Shaping a minibinder against hydrogenase HoxE

Our target was hydrogenase HoxE from Geobacteraceae: MIPHQDYKTEADRHDAMEQILRQHRHSPDALIEVLHFAQENYGYLPRELLGRLAEQLKLPPSLVYGVASFYHGFRLEPRGRHHCTVCTGTSCHIKGGTALLAELERRFGISCGETAPDGSFSLDSVRCLGVCDLAPLAVLDDDIISAETIDALADKVCQCLAEKSSTGKSP

Our starting design was this 67-residue minibinder: SPYNLTPEEEAKGLRLLELLKERFESFKTVEELRNFIFDYIRENGLQEKIAEDYFKLFRIFFEEMMQ

Structure prediction before any mutation:
């Protein structure tokens, strides 16, 4: 039996945030680290949380939102039923990640960090950590997907998503 | 709060964010990024500390991009 260890009460999440803020002495310099912790703690960055963090870190709300929306590793909405992560970064070995992200955004009508209105699909990006074996690549629900061109990669993502959706819903 | 900003001042901050998103890849040096942020904040009558906070955080993104 797998325990529900990932589920926490709202009070537990609040206490964890108070602890991490105290650990960083409520320093504005810790914004990105605090946002990473918050995303792991809540699964995404709710607007109300961003407002509270701006107050607690002594930063303008627009700056906190700006960092959260600009940094591709952050998610401003809950994940969809199927989730795609694109590796983007400044590494010369991760070719075309930004272009792949843009192509998927165009095909699904959502921006990075968003979830489709029907809740079926969400899109995120992460920085490359130096792994370059299969660039460009994407991860769809833990499945690594790669191809030689951005168009072929986007096609594979769409195909895999369609297959996953049909197995969950049989006509 | 140290930034007791009016709604108008927050709108100016959101506009800076939009401009940064549009222009970020066109900056060639950290100094260009810094000048853009500080000039915008000054021209819009916002506190200089806001520019310092924006620059400190967006410089991190810029240095990542230049790698």
């Amino acid at each position: 039996m797998i325990p529900h260890q990932d589920y926490k009460t709202e009070a537990d999440r609040h206490d964890a945030m108070e602890q991490i803020l105290r650990q960083h002495r409520h320093s504005p310099d810790a914004l990105i680290e605090v946002l990473h912790f918050a995303q792991e703690n809540y699964g995404y960055l709710p607007r109300e949380l961003l407002g509270r963090l701006a107050e607690q870190l002594k930063l303008p709300p627009s700056l906190v939102y700006g960092v959260a929306s600009f940094y591709h590793g952050f998610r401003l909405e809950p994940r969809g039923r199927h989730h795609c992560t694109v590796c983007t970064g400044t590494s010369c070995h991760i070719k075309g990640g930004t272009a792949l992200l843009a192509e998927l955004e165009r095909r699904f009508g959502i921006s990075c960090g968003e979830t489709a209105p029907d809740g079926s699909f969400s899109l995120d990006s992460v920085r490359c950590l130096g792994v370059c074996d299969l660039a460009p690549l994407a991860v769809l629900d833990d499945d690594i997907i790669s191809a030689e061109t951005i168009d072929a990669l986007a096609d594979k993502v769409c195909q895999c998503l369609a297959e996953k959706s049909s197995t969950g819903k049989s006509p | 709060s140290p930034y007791n900003l009016t709604p108008e001042e927050e709108a100016k901050g959101l506009r800076l964010l939009e401009l940064l998103k549009e222009r970020f890849e066109s900056f060639k040096t950290v100094e260009e990024l810094r000048n853009f942020i500080f000039d915008y904040i000054r021209e819009n009558g916002l506190q200089e500390k806001i520019a310092e906070d924006y620059f400190k955080l967006f410089r991190i993104f810029f240095e990542e991009m230049m790698q």

The site was largely helical. Target residues L31, I32, L59, L63, V67, F70 and Y71 formed a hydrophobic patch, bordered by the polar D29, S62 and S69. The binder laid its third helix across that patch, ran its first helix from target S62 toward F70, and rested its opening loop on target K58, L59 and P60.

Every structure and every verdict on binding came from computation, not measurement. We'll compare each candidate with the best design up to that point, which I'll call the reference.

Consider first L17S, Y54L and F58V, which together made predicted binding far worse. In the reference, binder L17 lay against target Y65 and G66, Y54 hydrogen-bonded to target S62 and touched L63, and F58 covered target L63 and F70. With all three made smaller, the binder could not be placed reliably. Lost packing seemed a likely cause, though no single mutation could be blamed.

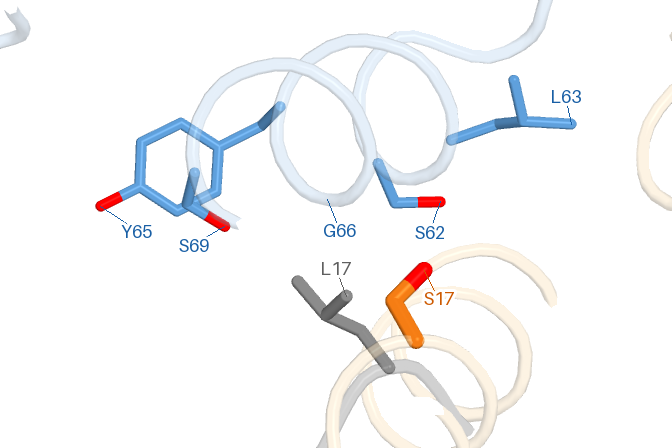
L17S is shown with the old side chain in gray, the new one in orange, and target residues including S62, Y65 and G66 in blue. In every panel, a dashed line is a polar contact in that particular model; the text counts only contacts that most of the models share.

Following Y3Q, D53V and F58K, the binder was expected to bind much more weakly. Its Y3 had rested on the target's K58 to P60 loop, D53 on target L59, and F58 on target L63 and F70. No convincing complex emerged. A charged lysine facing that hydrophobic surface may have been costly, but it came with two other changes.

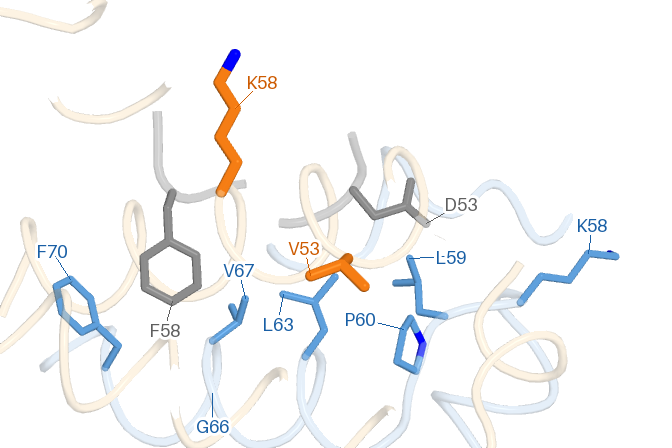
F58K and D53V are laid onto the earlier design's pose, near target L59, L63 and F70.

Versus the reference, the candidate with E64W, M65N and Q67H was predicted to bind better. Binder E64 had only grazed target Y71 and R127, whereas tryptophan settled against Y71, one aromatic side chain on another. Binder N65 brushed target R127 where methionine had made no lasting contact, and binder position 67 made none before or after. All three mutations went forward in the new reference.

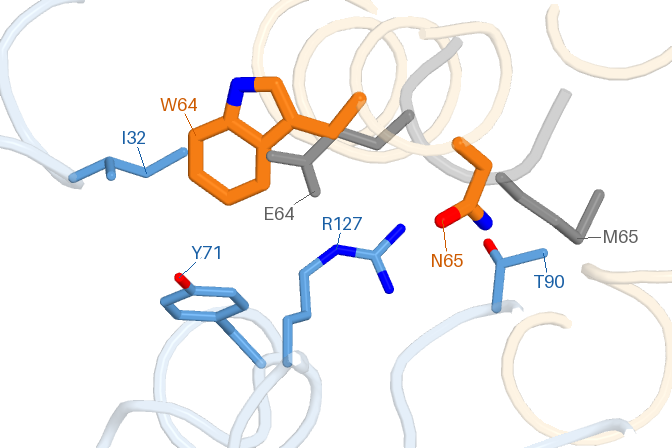
E64W and M65N appear with target I32, Y71 and R127.

Now consider the reversal W64E, which worsened predicted binding. The glutamate again scarcely reached target Y71. Elsewhere, binder F58 gained contact with target L63, and binder L57 lost target I32. Because the other two mutations stayed in place, this isolated a benefit of the tryptophan, probably its broad ring lying on Y71. W64 stayed.

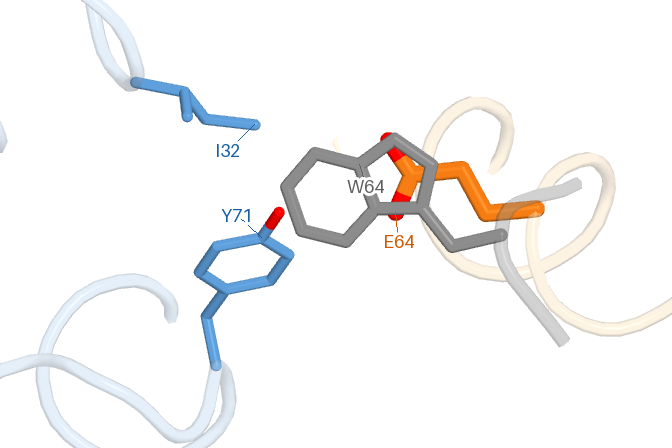
W64E is shown beside target I32 and Y71.

Following I50D, modelled binding was far weaker. Binder I50 had no consistent contact with the target in the reference, yet the candidate had no dependable docking position, so the contacts did not explain the result. Perhaps a charge in place of a hydrophobic side chain disturbed the packing of the binder's third helix.

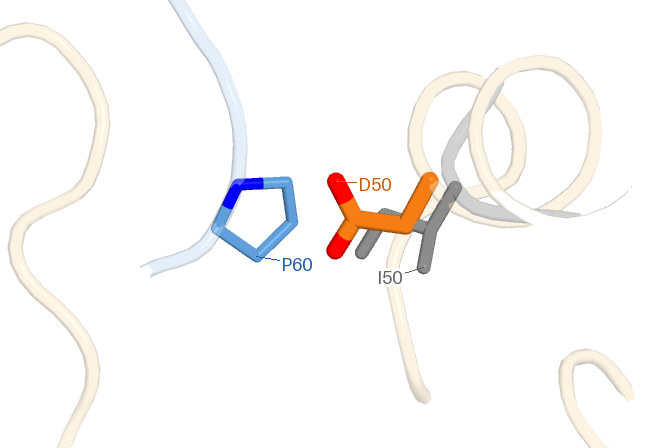
I50D is shown with target P60.

Against the reference, E10H bound far worse in the prediction. On the binder's first helix, E10 had leaned on target P61 and hydrogen-bonded to both the backbone and the side chain of target S62. With histidine, the binding arrangement became uncertain. A carboxylate can accept hydrogen bonds from an amide and a hydroxyl at once, which a histidine ring presumably could not reproduce here.

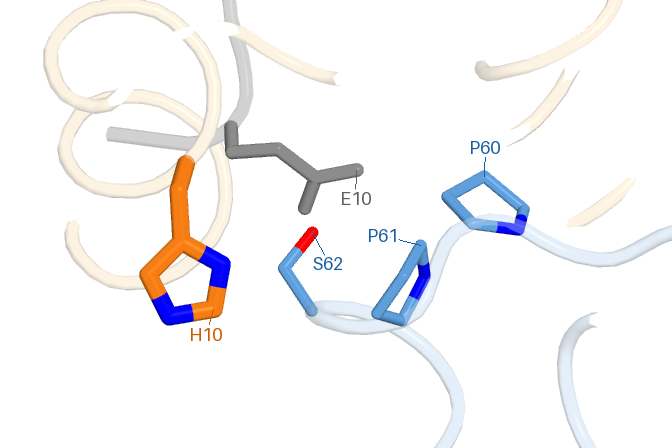
E10H appears alongside target P60, P61 and S62.

Take D53Y, which sharply reduced predicted binding. Binder D53, on the third helix, had sat against target L59. Tyrosine might seem a natural partner for leucine, but no reliable complex was found, and the old contact offered little to explain why.

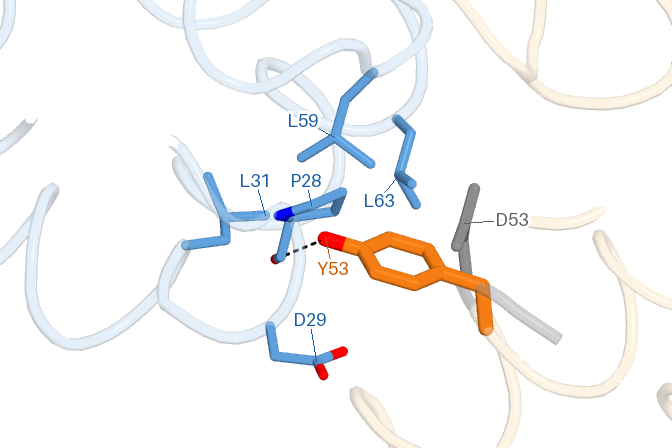
D53Y is shown with target P28, D29, L59 and L63.

After F61Y, the binder was computed to hold the target much more weakly. Its F61 had nestled among target I32, V67, F70 and Y71. Tyrosine kept F70 and Y71 and made a backbone hydrogen bond to Y71, but lost I32 and V67, while binder K21 lost its hydrogen bond to target S69. The added hydroxyl was probably hard to accommodate in so nonpolar a recess.

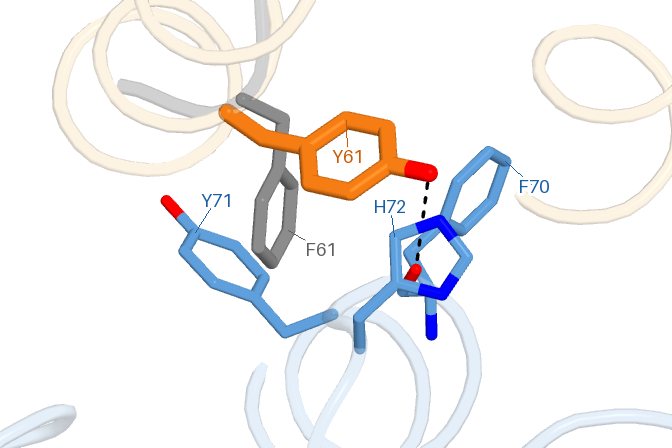
F61Y is shown with the old binder laid onto the new pose, beside target F70, Y71 and H72.

Compared with the reference, D53W was predicted to bind worse. Where aspartate had touched only target L59, tryptophan spread over target P28, D29, L59 and L63, so touching more of the target did not make a better design. Notice, too, that it did less harm than the smaller tyrosine, which suggested that size alone did not govern this position.

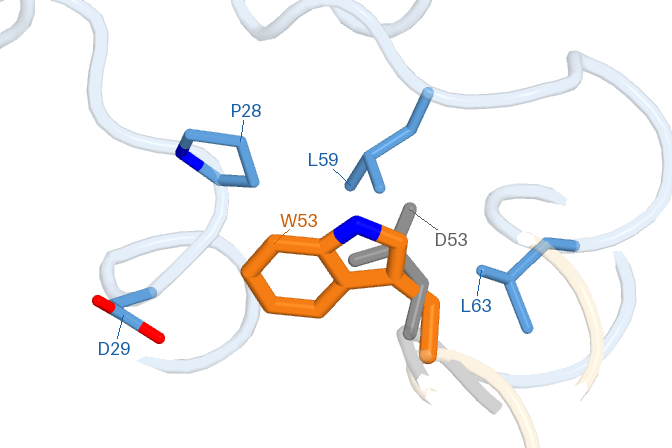
D53W appears among target P28, D29, L59 and L63.

Consider K56M, which improved predicted binding. Binder K56, on the third helix, had formed a salt bridge with target D29. Methionine gave that up and lay against target P28 and D29. Salt bridges near solvent often contribute little, since both charges must shed some water to pair, and a flexible nonpolar chain beside proline may have been the better trade. This candidate became the reference.

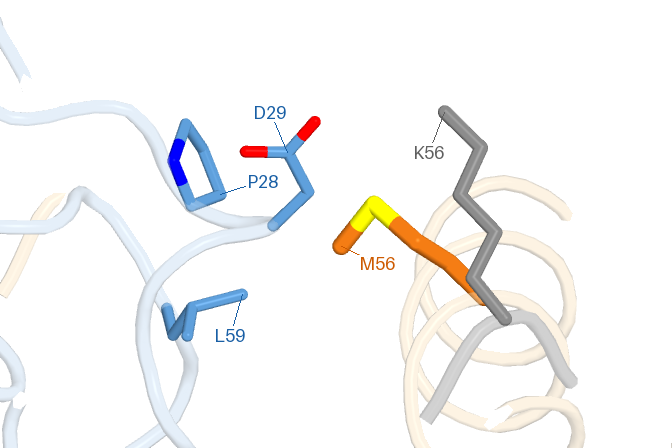
K56M is shown near target P28, D29 and L59.

Following F61E, expected binding fell steeply. Glutamate remained against target F70 and Y71 but lost I32 and V67. Binder W64 also came away from target I32 and Y71, although binder L57 gained a backbone hydrogen bond to Y71. A charge in the hydrophobic patch apparently unsettled the neighbouring packing as well as its own.

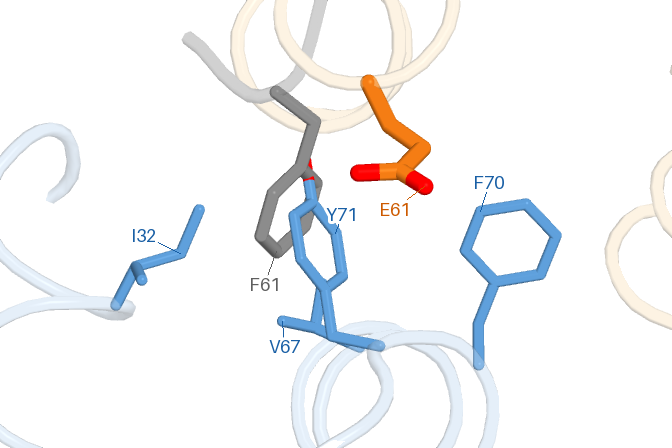
F61E is shown with target I32, V67, F70 and Y71.

Versus the reference, the combination of S1W, M56V and F61V was modelled as binding far worse. Binder S1 had only skimmed target P61, M56 had met target P28 and D29, and F61 had filled the hydrophobic recess. The candidate could not be docked with any certainty. Shrinking F61 was a plausible cause, given the earlier results there, but the three effects could not be separated.

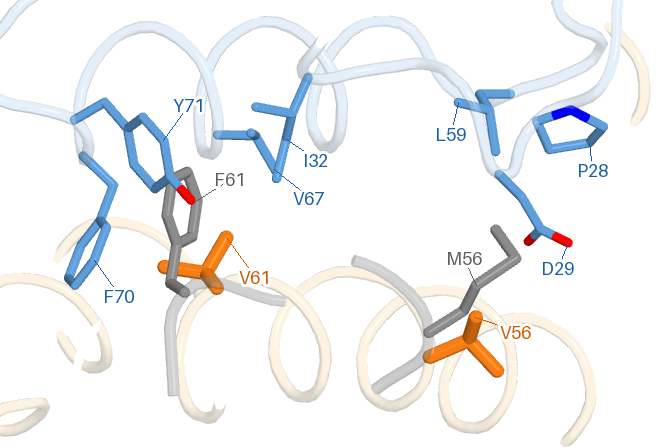
F61V and M56V appear with target residues including P28, D29, I32 and F70.

Then take F61W, which greatly worsened computed binding. Tryptophan kept the position aromatic, yet phenylalanine's fit against target I32, V67, F70 and Y71 gave way to no trustworthy placement at all. The recess seemed to select for shape as well as hydrophobicity, and the double ring was probably too large.

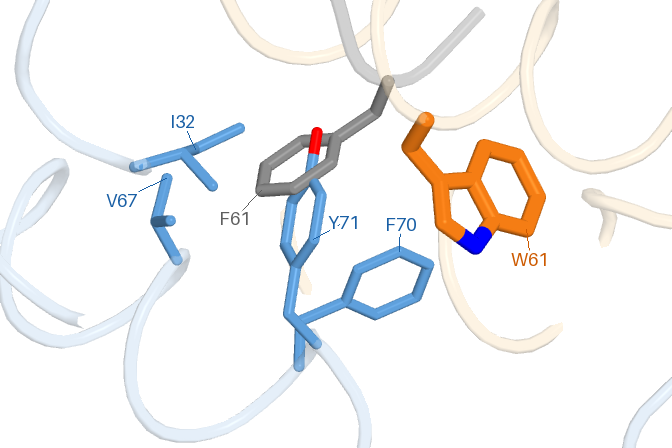
F61W is drawn alongside target I32, V67, F70 and Y71.

Following F24Y, the binder was predicted to bind far more weakly. Its F24, on the first helix, had met the ring of target F70, and with tyrosine the complex was poorly defined. The only addition was a hydroxyl, which may have been crowded or buried without a partner, either at the interface or within the binder.

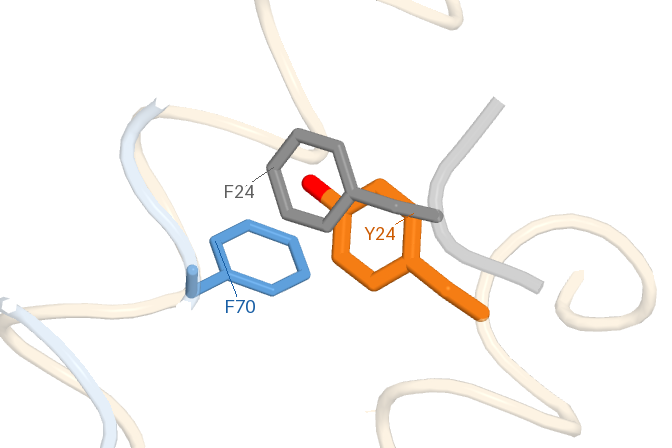
F24Y is shown next to target F70.

Relative to the reference, G13A was expected to bind worse. Glycine in the binder's first helix had just brushed target S62, and alanine made no stable contact. Binder E10 lost its hydrogen bond to the S62 backbone, Y3 lost target L59 and L17 lost target Y65, while binder P2 picked up target L59 and P60. It looked as though the extra methyl group had nudged the helix and opening loop.

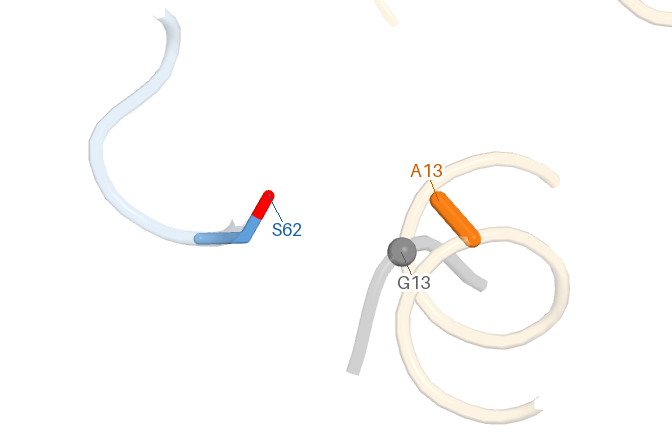
G13A is shown with target S62.

Consider G13Y, D53Y and W64F, which together left predicted binding far poorer. Binder G13 had been close to target S62, D53 against target L59, and W64 against target I32 and Y71. No credible bound arrangement remained. D53Y had already been very damaging alone, so this told us little about the other two mutations.

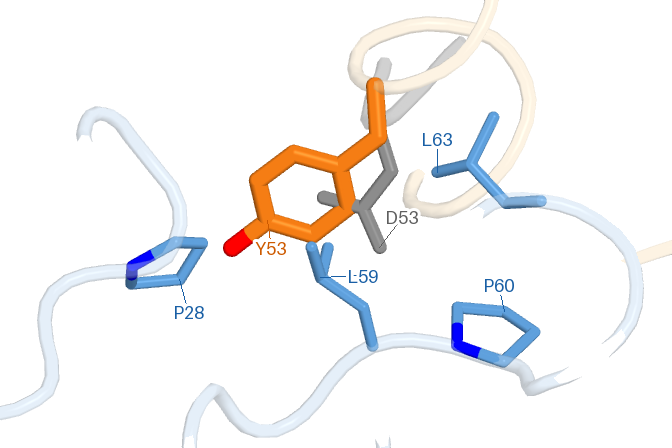
D53Y appears with target P28, L59, P60 and L63.

After L57Y, modelled binding was weaker. Binder L57 had sat among target L31, L59, L63 and V67. Tyrosine exchanged L59 for I32 and hydrogen-bonded to the target backbone at P28, D29 and L31, and binder Y54 gained contacts with target P60 and S62. However, binder M56 lost target P28 and D29, and E10 lost its bond to the S62 side chain. The new hydrogen bonds apparently did not repay the rearrangement.

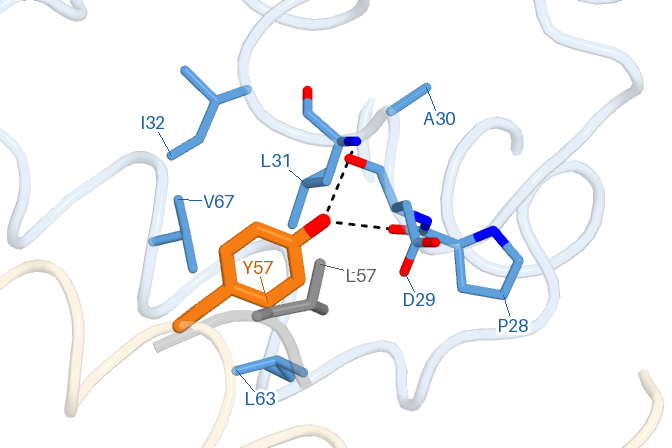
L57Y is shown among target P28, D29, L31, I32, L63 and V67.

Versus the reference, L17N was predicted to bind better. Leucine had rested on target Y65 and G66. Asparagine kept G66 and hydrogen-bonded to the backbone of target S62, while binder K21 gained packing against target S69. Glycine leaves the nearby backbone of a helix accessible, which may explain why a short amide suited this spot. N17 was carried into the reference.

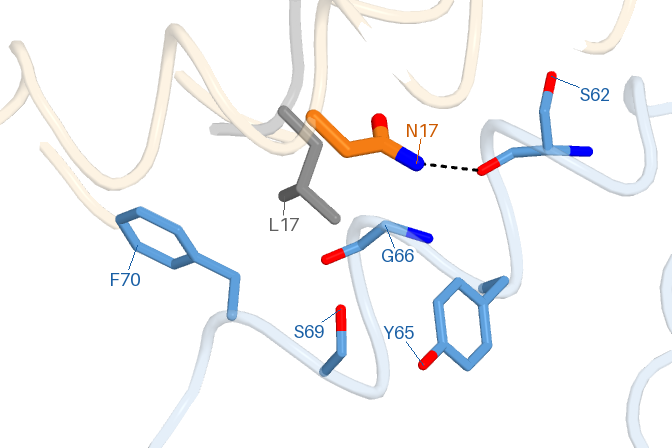
L17N appears with target S62, Y65, G66 and S69.

Following L14Q, the binder was expected to bind about as strongly as before. Leucine and glutamine both lay against target S62, suggesting that this first-helix position could take either a polar or a nonpolar chain of moderate size. The reference kept L14.

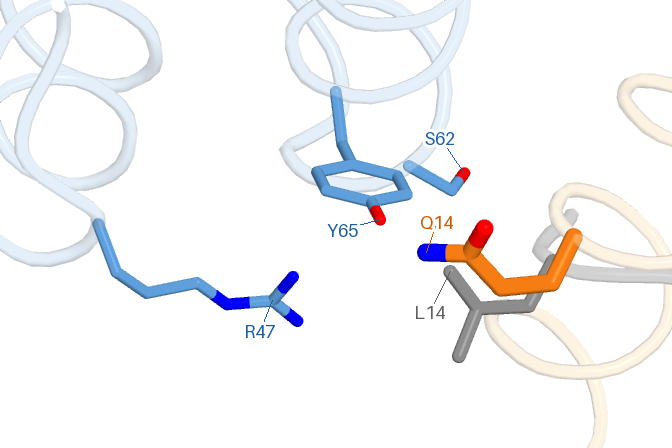
L14Q is shown with target R47, S62 and Y65.

The best design overall therefore carried L17N, K56M, E64W, M65N and Q67H. It was predicted to bind far better than the start, and its interface was modelled with confidence.

Here is its sequence: SPYNLTPEEEAKGLRLNELLKERFESFKTVEELRNFIFDYIRENGLQEKIAEDYFMLFRIFFEWNMH

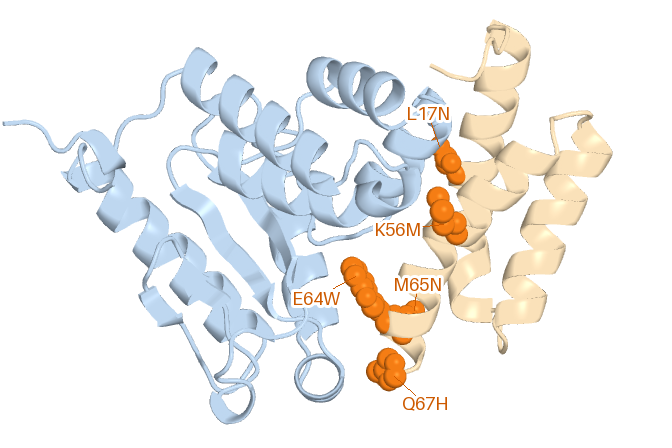
The whole final complex is shown with the target in pale blue, the binder in pale orange, and side chains that differ from the start as orange spheres.

So what did this target want from a binder? The predictions favored a hydrophobic face on the third helix. Phenylalanine at binder position 61 fitted among target I32, V67, F70 and Y71, and leucine at 57 met target L31, L59, L63 and V67. Binder Y54, F58 and I60 filled out that face, though none was tested alone. At its edges, the predictions preferred a flexible, nonpolar methionine at 56, by target P28 and D29, and a broad tryptophan at 64, by target I32 and Y71. Binder N65 and H67 came along with that tryptophan, and their own value remained unknown.

On the first helix, the predictions favored hydrogen-bonding partners for target S62, namely glutamate at binder position 10 and asparagine at 17. They also preferred glycine at 13 and an unsubstituted phenyl ring at 24, against target F70, while position 14 accepted leucine or glutamine.

They disfavored a hydroxyl on binder F24 or F61, a charge or a larger ring at 61, tyrosine at 57, aspartate at 50, and large aromatics in place of D53. Several of those changes added contacts or hydrogen bonds, so the predictions argued for judging each mutation by what happened across the whole interface.